Nanobody designs against an aminopeptidase N C-terminal domain-containing protein

The target is an aminopeptidase N C-terminal domain-containing protein from Gammaproteobacteria.

Target sequence: YSDEELAFLIQHETNGFNQWQATQTLLERILLEDNSADTYIQAIQSTLPELVGSDPLLASRLFDVPTEGYLGSRIDQNYAPADIHVKREALLNRLAQELGSFWKDT

Starting nanobody, numbered sequentially along the chain: QVQLVESGGGLVQAGGSLRLSCAASGFIVSDHSMYWYRQAPGKEREWVAAIINFGITIEYADSVKGRFTISRDNAKNTVYLQMNSLKPEDTAVYYCYVRIRRQYWGQGTQVTVSA

This is the structural model for those sequences.
């Protein structure tokens, strides 16, 4: 699926596992393939306000960024020290800035 | 054939400034996250600064925050590291780095900061 098709799944899919799986695919592409975060963030921003009210556990999982261990297992053995860590931290900081209203209450 | 060529290193006294350049070829720097690393003699290579390709996101190692500034010039396909208030502890070979499926490193440029 394209990034746009995955964003459509995040916004319109009724199965929570499929929504989550689409987020994880986009997040992996952002962190490992240098794709823009914009498509993912826009999809989450459009979905999250309603989902926080109806299914807050699912809502919290839609911005659950893959672990560094998982990301490291997906690339070749020759990665630079800390490049995945730095990029993942930068993404988390941007999510906090753009989605922060959804993070202030659990 | 991705290539990264660093320049601008040299000898400077503590408190001085240097500007490093990383001229890139074989790819467009604005499409990728670009990194500076350094390696002091007898130490492991450590990350210094990054310009991340999603949004205008710039990150620094704690040891250089407020003193170093990473930037890029897309027209010249070049990334810069402006180093101010240099300390003897900043003495190292500085490397430009990008990951495009594989890791790519420049040859490095020596920065020496005398007391």
């Amino acid at each position: 699926y394209s990034d746009e098709e995955l964003a459509f799944l995040i916004q319109h899919e009724t199965n929570g596992f499929n929504q989550w799986q689409a987020t994880q695919t986009l997040l992996e592409r952002i962190l490992l393939e240098d794709n823009s975060a914009d498509t993912y963030i826009q999809a989450i921003q459009s979905t999250l306000p309603e989902l926080v009210g109806s299914d807050p556990l699912l809502a919290s999982r839609l911005f659950d960024v893959p672990t560094e261990g998982y990301l490291g297992s997906r690339i070749d053995q020759n990665y630079a020290p800390a490049d995945i860590h730095v990029k993942r931290e930068a993404l988390l900081n941007r999510l906090a800035q753009e989605l922060g209203s959804f993070w202030k209450d659990t | 054939q991705v290539q990264l060529v660093e320049s601008g290193g040299g000898l400077v006294q503590a408190g001085g400034s240097l500007r490093l350049s990383c001229a890139a070829s074989g790819f467009i720097v604005s499409d990728h996250s670009m990194y500076w690393y350094r390696q002091a003699p007898g130490k492991e290579r450590e990350w210094v600064a990054a310009i991340i390709n999603f949004g205008i996101t710039i990150e620094y190692a704690d040891s250089v925050k407020g003193r170093f500034t990473i930037s890029r010039d897309n027209a010249k396909n070049t990334v810069y590291l402006q180093m101010n208030s240099l300390k003897p502890e900043d003495t190292a070979v500085y490397y430009c780095y990008v990951r495009i499926r594989r890791q790519y490193w420049g040859q490095g440029t020596q920065v020496t900061v005398s007391a």

Every structure and binding outcome here comes from prediction, and none has been measured.

The first mutant is Q103L, in CDR3 of the starting design, which serves as the initial reference. The binder's Gln103 lies against target loop residues Asn78 and Tyr79 and hydrogen-bonds to their backbone. In the prediction, the Q103L mutant looks like a wash. Leucine gives up those bonds but still rests on both residues and reaches target Gln77, while the binder's Tyr35, Tyr37 and Arg99 gain contacts. The gains and losses may cancel, and the edit is not kept.

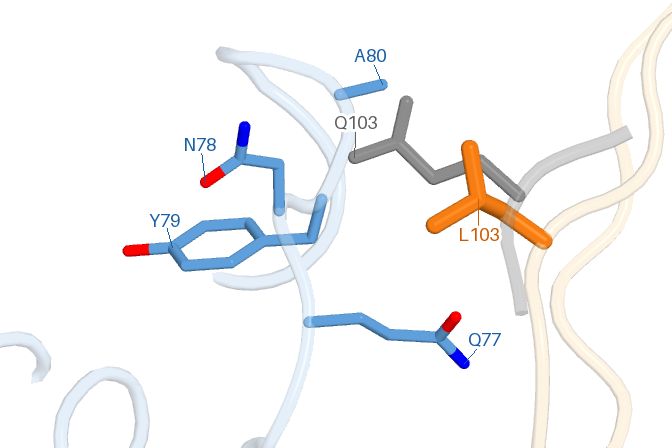
Q103L beside target Gln77, Asn78, Tyr79 and Ala80, with the old side chain gray, the new one orange and the target's residues blue. These views use one predicted model apiece and draw its polar contacts as dashes; only those that persist from model to model count as bonds in the text.

S33T changes a CDR1 serine that only grazes target Asp34 and Lys87. Once it is introduced, the predicted interaction strengthens. Threonine settles against Lys87, probably helped by its extra methyl group. The binder's Tyr35 gains a hydrogen bond to target Asp83, and its Arg99 bonds to the backbone of target Leu31 and Leu32, although its Gln103 loses the bond to Tyr79. This mutant becomes the reference.

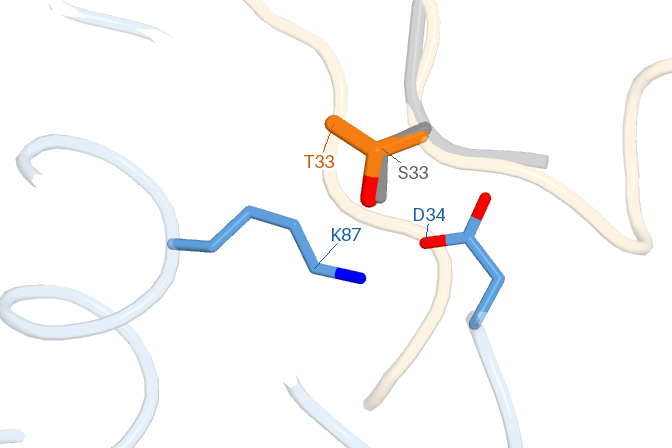
S33T with target Asp34 and Lys87.

Y97P replaces a CDR3 tyrosine that covers target Ala80 and Asp83 and hydrogen-bonds to the latter. After Y97P, the binder is expected to hold on far more loosely than the reference does. No reliable binding arrangement emerges, and the edit is dropped. Proline lacks the aromatic ring and hydroxyl, and it may also distort the backbone at the base of CDR3.

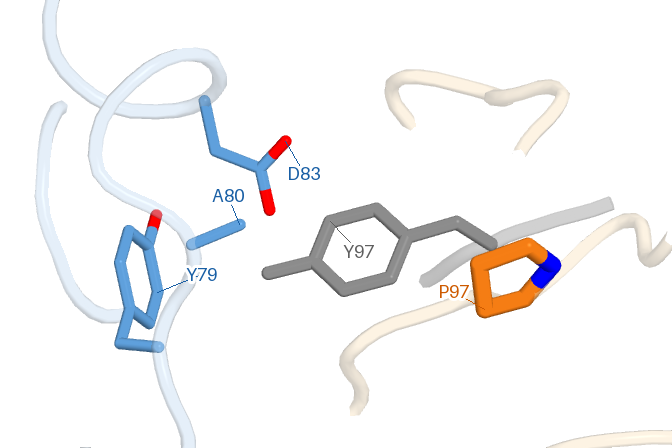
Y97P with target Tyr79, Ala80 and Asp83.

The next mutant combines N53D, F54T and G55V in CDR2 with Y97R. Asn53 hydrogen-bonds to the backbone of target Asp34, Phe54 sits among target Ile30, Ala37, Ala90 and Leu91, Gly55 brushes target Arg94, and Tyr97 covers Ala80 and Asp83. These edits render the binder far less potent in the prediction and are discarded. The model cannot place it with confidence. Losing both aromatic rings and putting an acid beside Asp34 are plausible costs, but they cannot be separated.

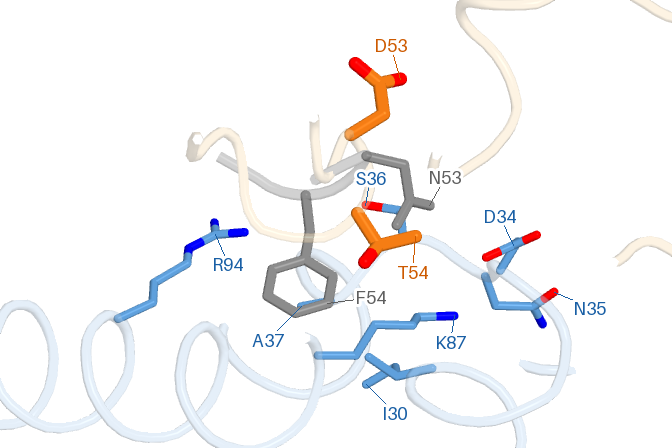
F54T and N53D near target Ile30, Asp34, Ala37, Lys87 and Arg94.

Y35D alters the binder's Tyr35, which leans on helical target Asp83 and hydrogen-bonds to its side chain and backbone. Compared with the reference, Y35D produces much looser predicted binding and is rejected. The pose is uncertain, but aspartate is probably too short to replace the tyrosine's contacts, and it brings a negative charge toward Asp83.

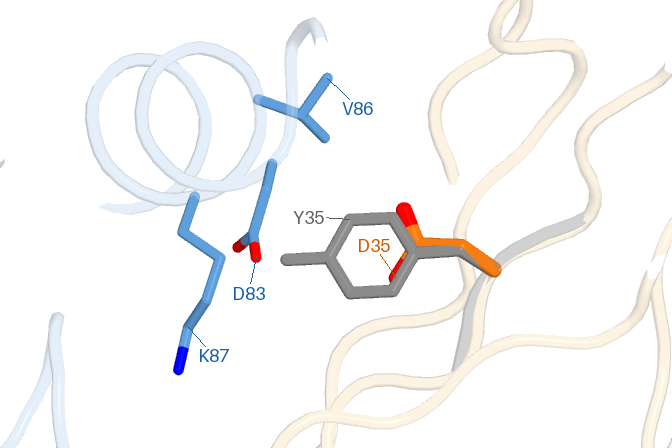
Y35D overlaid on the reference's pose, with target Asp83, Val86 and Lys87.

Y97S puts a small polar residue in place of the binder's ring over target Ala80 and Asp83. Carrying Y97S, the design is predicted to be a much weaker binder than the reference, so Tyr97 stays. No dependable pose is found. Serine retains a hydroxyl and avoids proline's backbone constraint, which suggests that the tyrosine's bulk and reach matter.

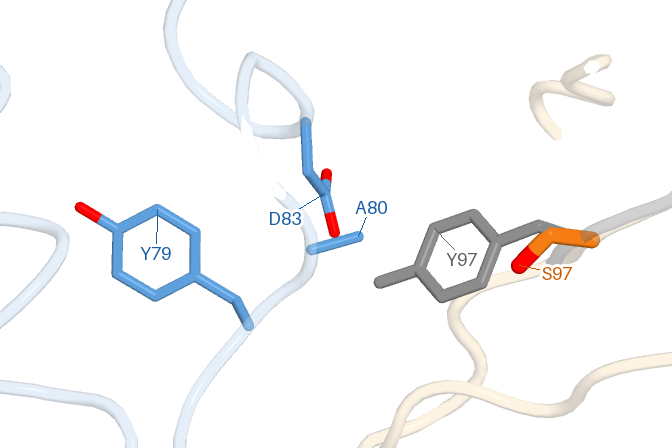
Y97S overlaid on the reference's pose, with target Tyr79, Ala80 and Asp83.

Y35K swaps the binder's tyrosine on target Asp83 for a positive side chain. The Y35K mutant looks like a large step backward in the prediction and is set aside. Its placement is unresolved. Lysine could in principle pair with Asp83, but complementary charge appears insufficient here, perhaps because target Lys87 is also close.

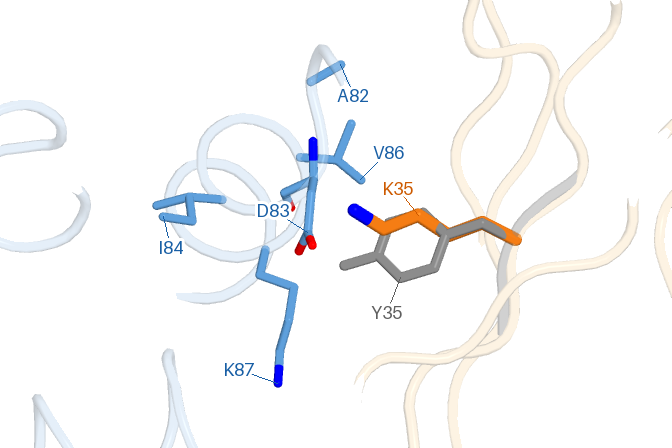
Y35K overlaid on the reference's pose, with target Ala82, Asp83, Val86 and Lys87.

R101H changes a CDR3 arginine that has no lasting contact with the target. With it, the modelled interaction weakens, and the reference stands. Histidine makes no lasting contact either, while the binder's framework Tyr37 loses its backbone hydrogen bond and packing with target Pro81. The effect may be indirect, since the contacts at position 101 do not explain it.

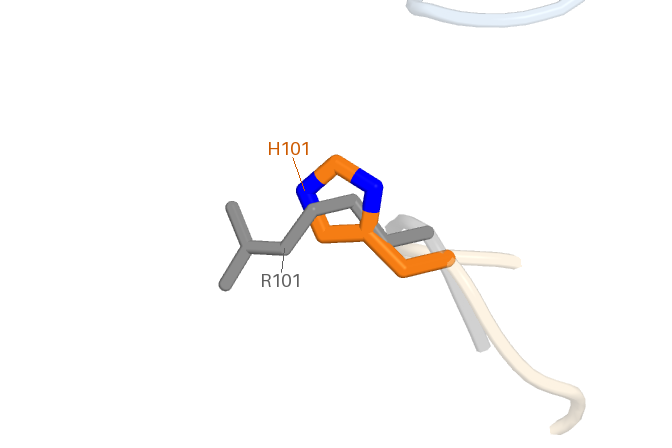
R101H, with no target residue near enough to be drawn.

F54I, T57L, R99Y and R102Y come together. In CDR2, Phe54 fills the patch around target Ile30 and Leu91, and Thr57 touches target Ala90. In CDR3, Arg99 forms a salt bridge with target Asp83 and bonds to the Leu31 and Leu32 backbone, while Arg102 makes no persistent contact. After these edits, the binder is predicted to hold on far more loosely than the reference, and none is kept. There is no trustworthy pose to inspect. The lost salt bridge and the smaller residue at 54 are both suspects.

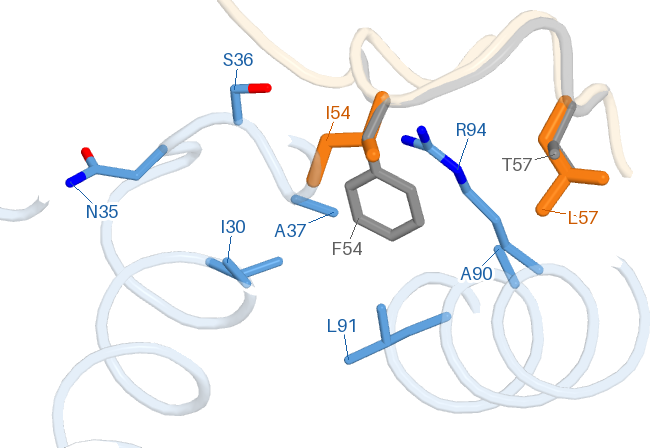
F54I and T57L overlaid on the reference's pose, near target Ile30, Ala37, Ala90, Leu91 and Arg94.

Another mutant combines A50L, I52Y, F54W and R102F. The binder's Ala50 skims target Val86, Ile52 rests on target Lys87 and Ala90, Phe54 occupies its hydrophobic patch, and Arg102 has no regular partner. The set renders the binder far less potent in the model and is dropped. The complex is poorly defined. Enlarging three CDR2 residues at once may crowd the target helix, but no single edit can be blamed.

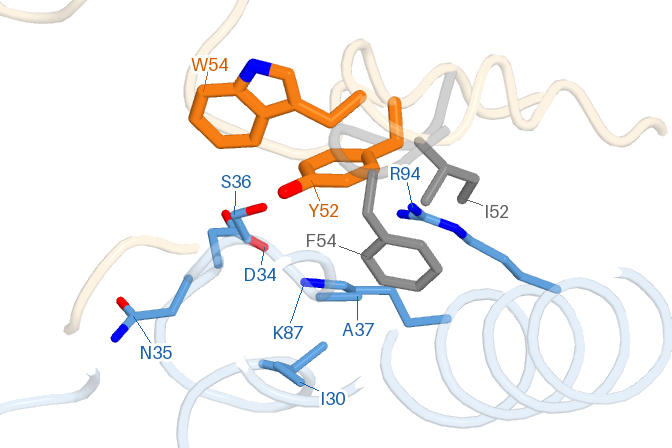
F54W and I52Y overlaid on the reference's pose, near target Ile30, Asp34, Ala37, Lys87 and Arg94.

Q103M returns to the binder's Gln103, which now bonds to the backbone of target Asn78 and lies against Tyr79. Compared with the reference, it produces tighter predicted binding. Methionine rests against both residues, and the binder's Tyr97 gains a bond to the backbone of target Ala80, while its Arg99 loses the one to Leu31. A flexible, unbranched nonpolar chain may follow this loop better than glutamine or leucine does. This mutant is the new reference.

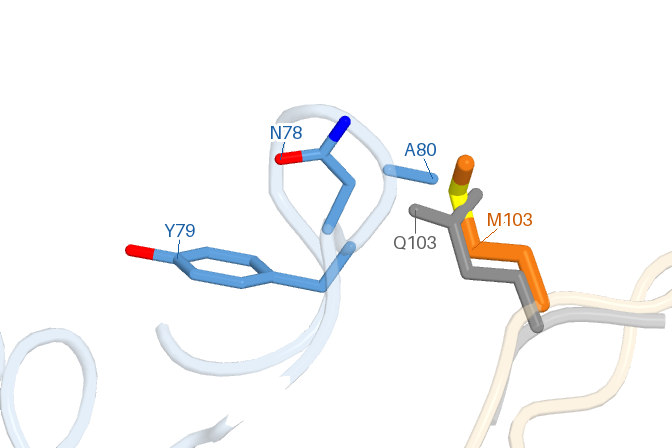
Q103M with target Asn78, Tyr79 and Ala80.

G55S, E59Y, R99V and R101K follow as a group. The binder's Gly55 and Arg101 just reach target Arg94 and Gln77, respectively, and Glu59 lies on target Val86. Arg99 pairs with target Asp83 and bonds to the Leu32 backbone, though it sits near the like charge of Lys87. Carrying these edits, the design is predicted to be a much weaker binder, and the reference is unchanged. No convincing pose results. Removing Arg99's polar contacts is a likely cost, although this mutant does not isolate it.

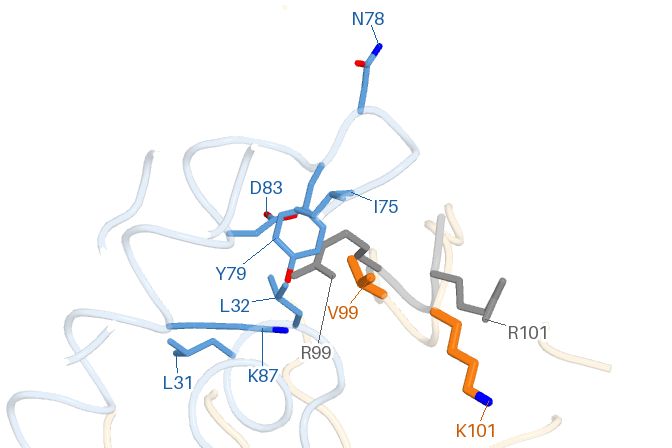
R99V and R101K near target Leu31, Leu32, Tyr79, Asp83 and Lys87.

The next combination is Y35E, F54W, G55A and I56L. The binder's Tyr35 bonds to target Asp83 and touches Val86 and Lys87, while Phe54 contacts target Ile30, Ala37, Lys87, Ala90 and Leu91. Gly55 grazes target Arg94, and Ile56 has no stable contact. In the prediction, this mutant looks like an improvement, and it becomes the reference.

Trp54 spreads across target Ile30, Leu31, Asp34, Lys87, Ala90 and Leu91. It hydrogen-bonds to Asp34 and the Ile30 backbone, and through its own backbone to Arg94. Leu56 reaches target Arg94 and Gln97, and Ala55 brushes Ala90. Glu35 touches Asp83 despite their like charges, and the binder's His32 and Tyr37 lose contacts with target Asp34 and Pro81, respectively. The broader CDR2 surface plausibly outweighs these costs, but no edit earns individual credit. F54W also appeared in a discarded set, so its companions evidently matter.

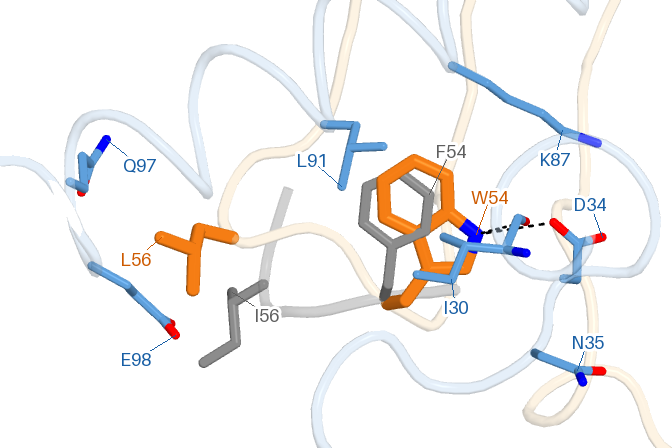
F54W and I56L near target Ile30, Asp34, Lys87, Leu91 and Gln97.

R99V is then tried alone, replacing the binder's arginine that pairs with target Asp83 and both touches and bonds to Leu32. Once it is introduced, the predicted interaction weakens sharply, so Arg99 is retained. Valine makes only glancing contact with target Leu32, Asp34, Asp83 and Lys87, and the binder's Ile52, Asn53 and Leu56 each lose a contact. Arginine's length and charge seem to anchor the wider interface, which outweighs any repulsion from Lys87.

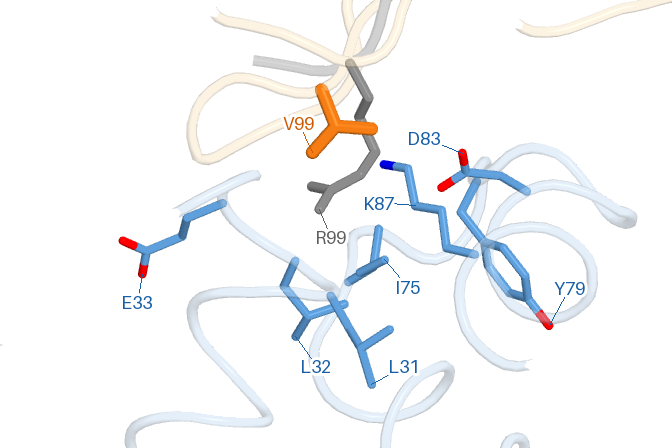
R99V near target Leu31, Leu32, Tyr79, Asp83 and Lys87.

I52Y, N53F, Y97D and R102N make up the next mutant. The binder's Ile52 rests on target Lys87, Asn53 bonds to the backbone of target Asp34, Tyr97 covers target Ala80 and Asp83, and Arg102 skims target Gln77. After these edits, the binder is expected to hold on far more loosely than the reference, and all are rejected. Its position cannot be pinned down. Losing Tyr97 could be enough, judging from the single edits there, and the new CDR2 rings may add crowding.

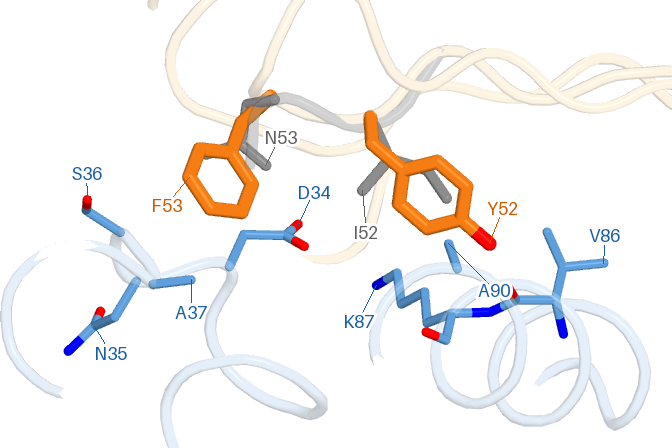
I52Y and N53F overlaid on the reference's pose, near target Asp34, Ala37, Val86, Lys87 and Ala90.

M103L changes the binder's methionine, which now spans target Asn78, Tyr79 and Ala80. It renders the binder far less potent in the prediction and is not kept. Leucine holds Asn78 and Tyr79 but misses Ala80, while the binder's Ile52 and Leu56 lose touch with target Lys87 and Gln97, respectively. Leucine roughly matched glutamine earlier, so the result suggests a specific benefit from methionine's reach, though these contacts hardly explain so large a drop.

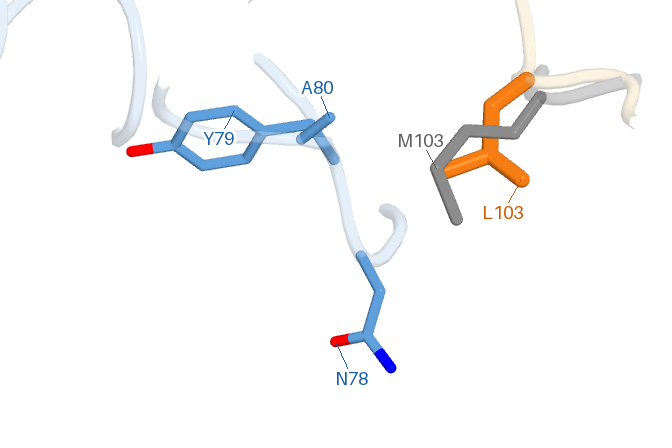
M103L with target Asn78, Tyr79 and Ala80.

Y97N replaces the binder's Tyr97, which in this reference covers target Ala80 and Asp83 without a hydrogen bond. Compared with the reference, Y97N produces much looser predicted binding and is dropped. Again no credible pose emerges. As with proline and serine, the likely cost is the loss of the ring's broad surface.

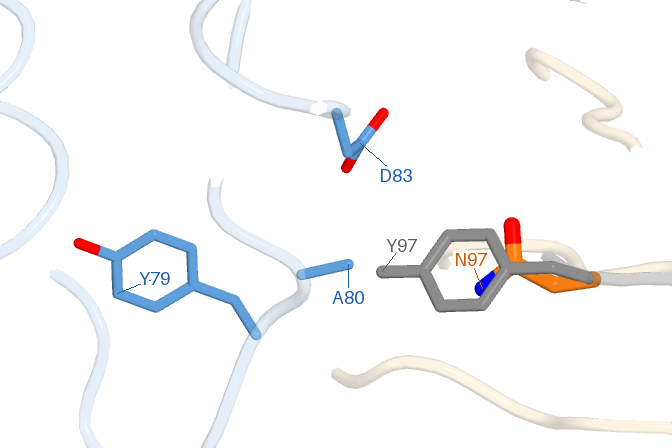
Y97N overlaid on the reference's pose, with target Tyr79, Ala80 and Asp83.

The best design overall carries S33T, Y35E, F54W, G55A, I56L and Q103M. Its interface is modelled with confidence, and it is predicted to bind far better than the starting nanobody.

Final sequence: QVQLVESGGGLVQAGGSLRLSCAASGFIVSDHTMEWYRQAPGKEREWVAAIINWALTIEYADSVKGRFTISRDNAKNTVYLQMNSLKPEDTAVYYCYVRIRRMYWGQGTQVTVSA

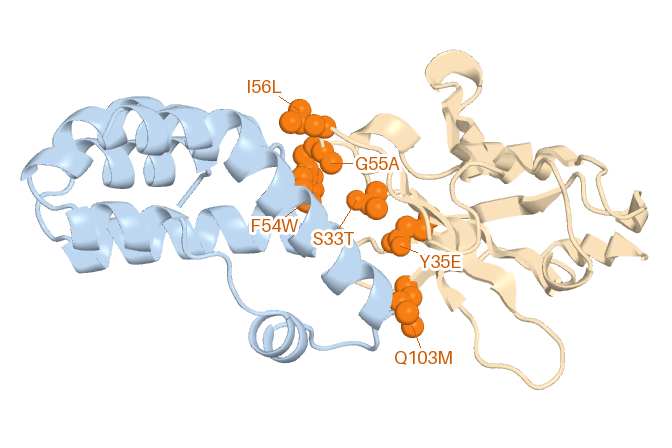
The final complex, with the target pale blue, the binder pale orange and the side chains that differ from the start as orange spheres.

The predictions favor a binder that surrounds target Asp83 and the adjoining loop, with tyrosine at 97 over Ala80 and Asp83, arginine at 99 linking Asp83 to the Leu32 backbone, and methionine at 103 along Asn78 to Ala80. They also favor threonine at 33, against target Lys87 and bonded to Asp34. In CDR2, they favor a large aromatic at 54 in the patch around target Ile30, Ala90 and Leu91. The best version has tryptophan there and leucine at 56, though that gain belongs to the whole four-edit set. Framework Tyr37 and Trp47, along with Ile52, Asn53 and Glu59, add contacts but were never changed singly.

The predictions argue against losing the ring at 97, shortening Arg99 to valine, replacing Met103 with leucine or putting histidine at 101. Sets that shrink residue 54 or put tyrosine at 52 also fare poorly, although those edits were not isolated. Position 35 calls for caution: aspartate and lysine each lower predicted binding sharply, and glutamate is supported only alongside the accompanying CDR2 edits.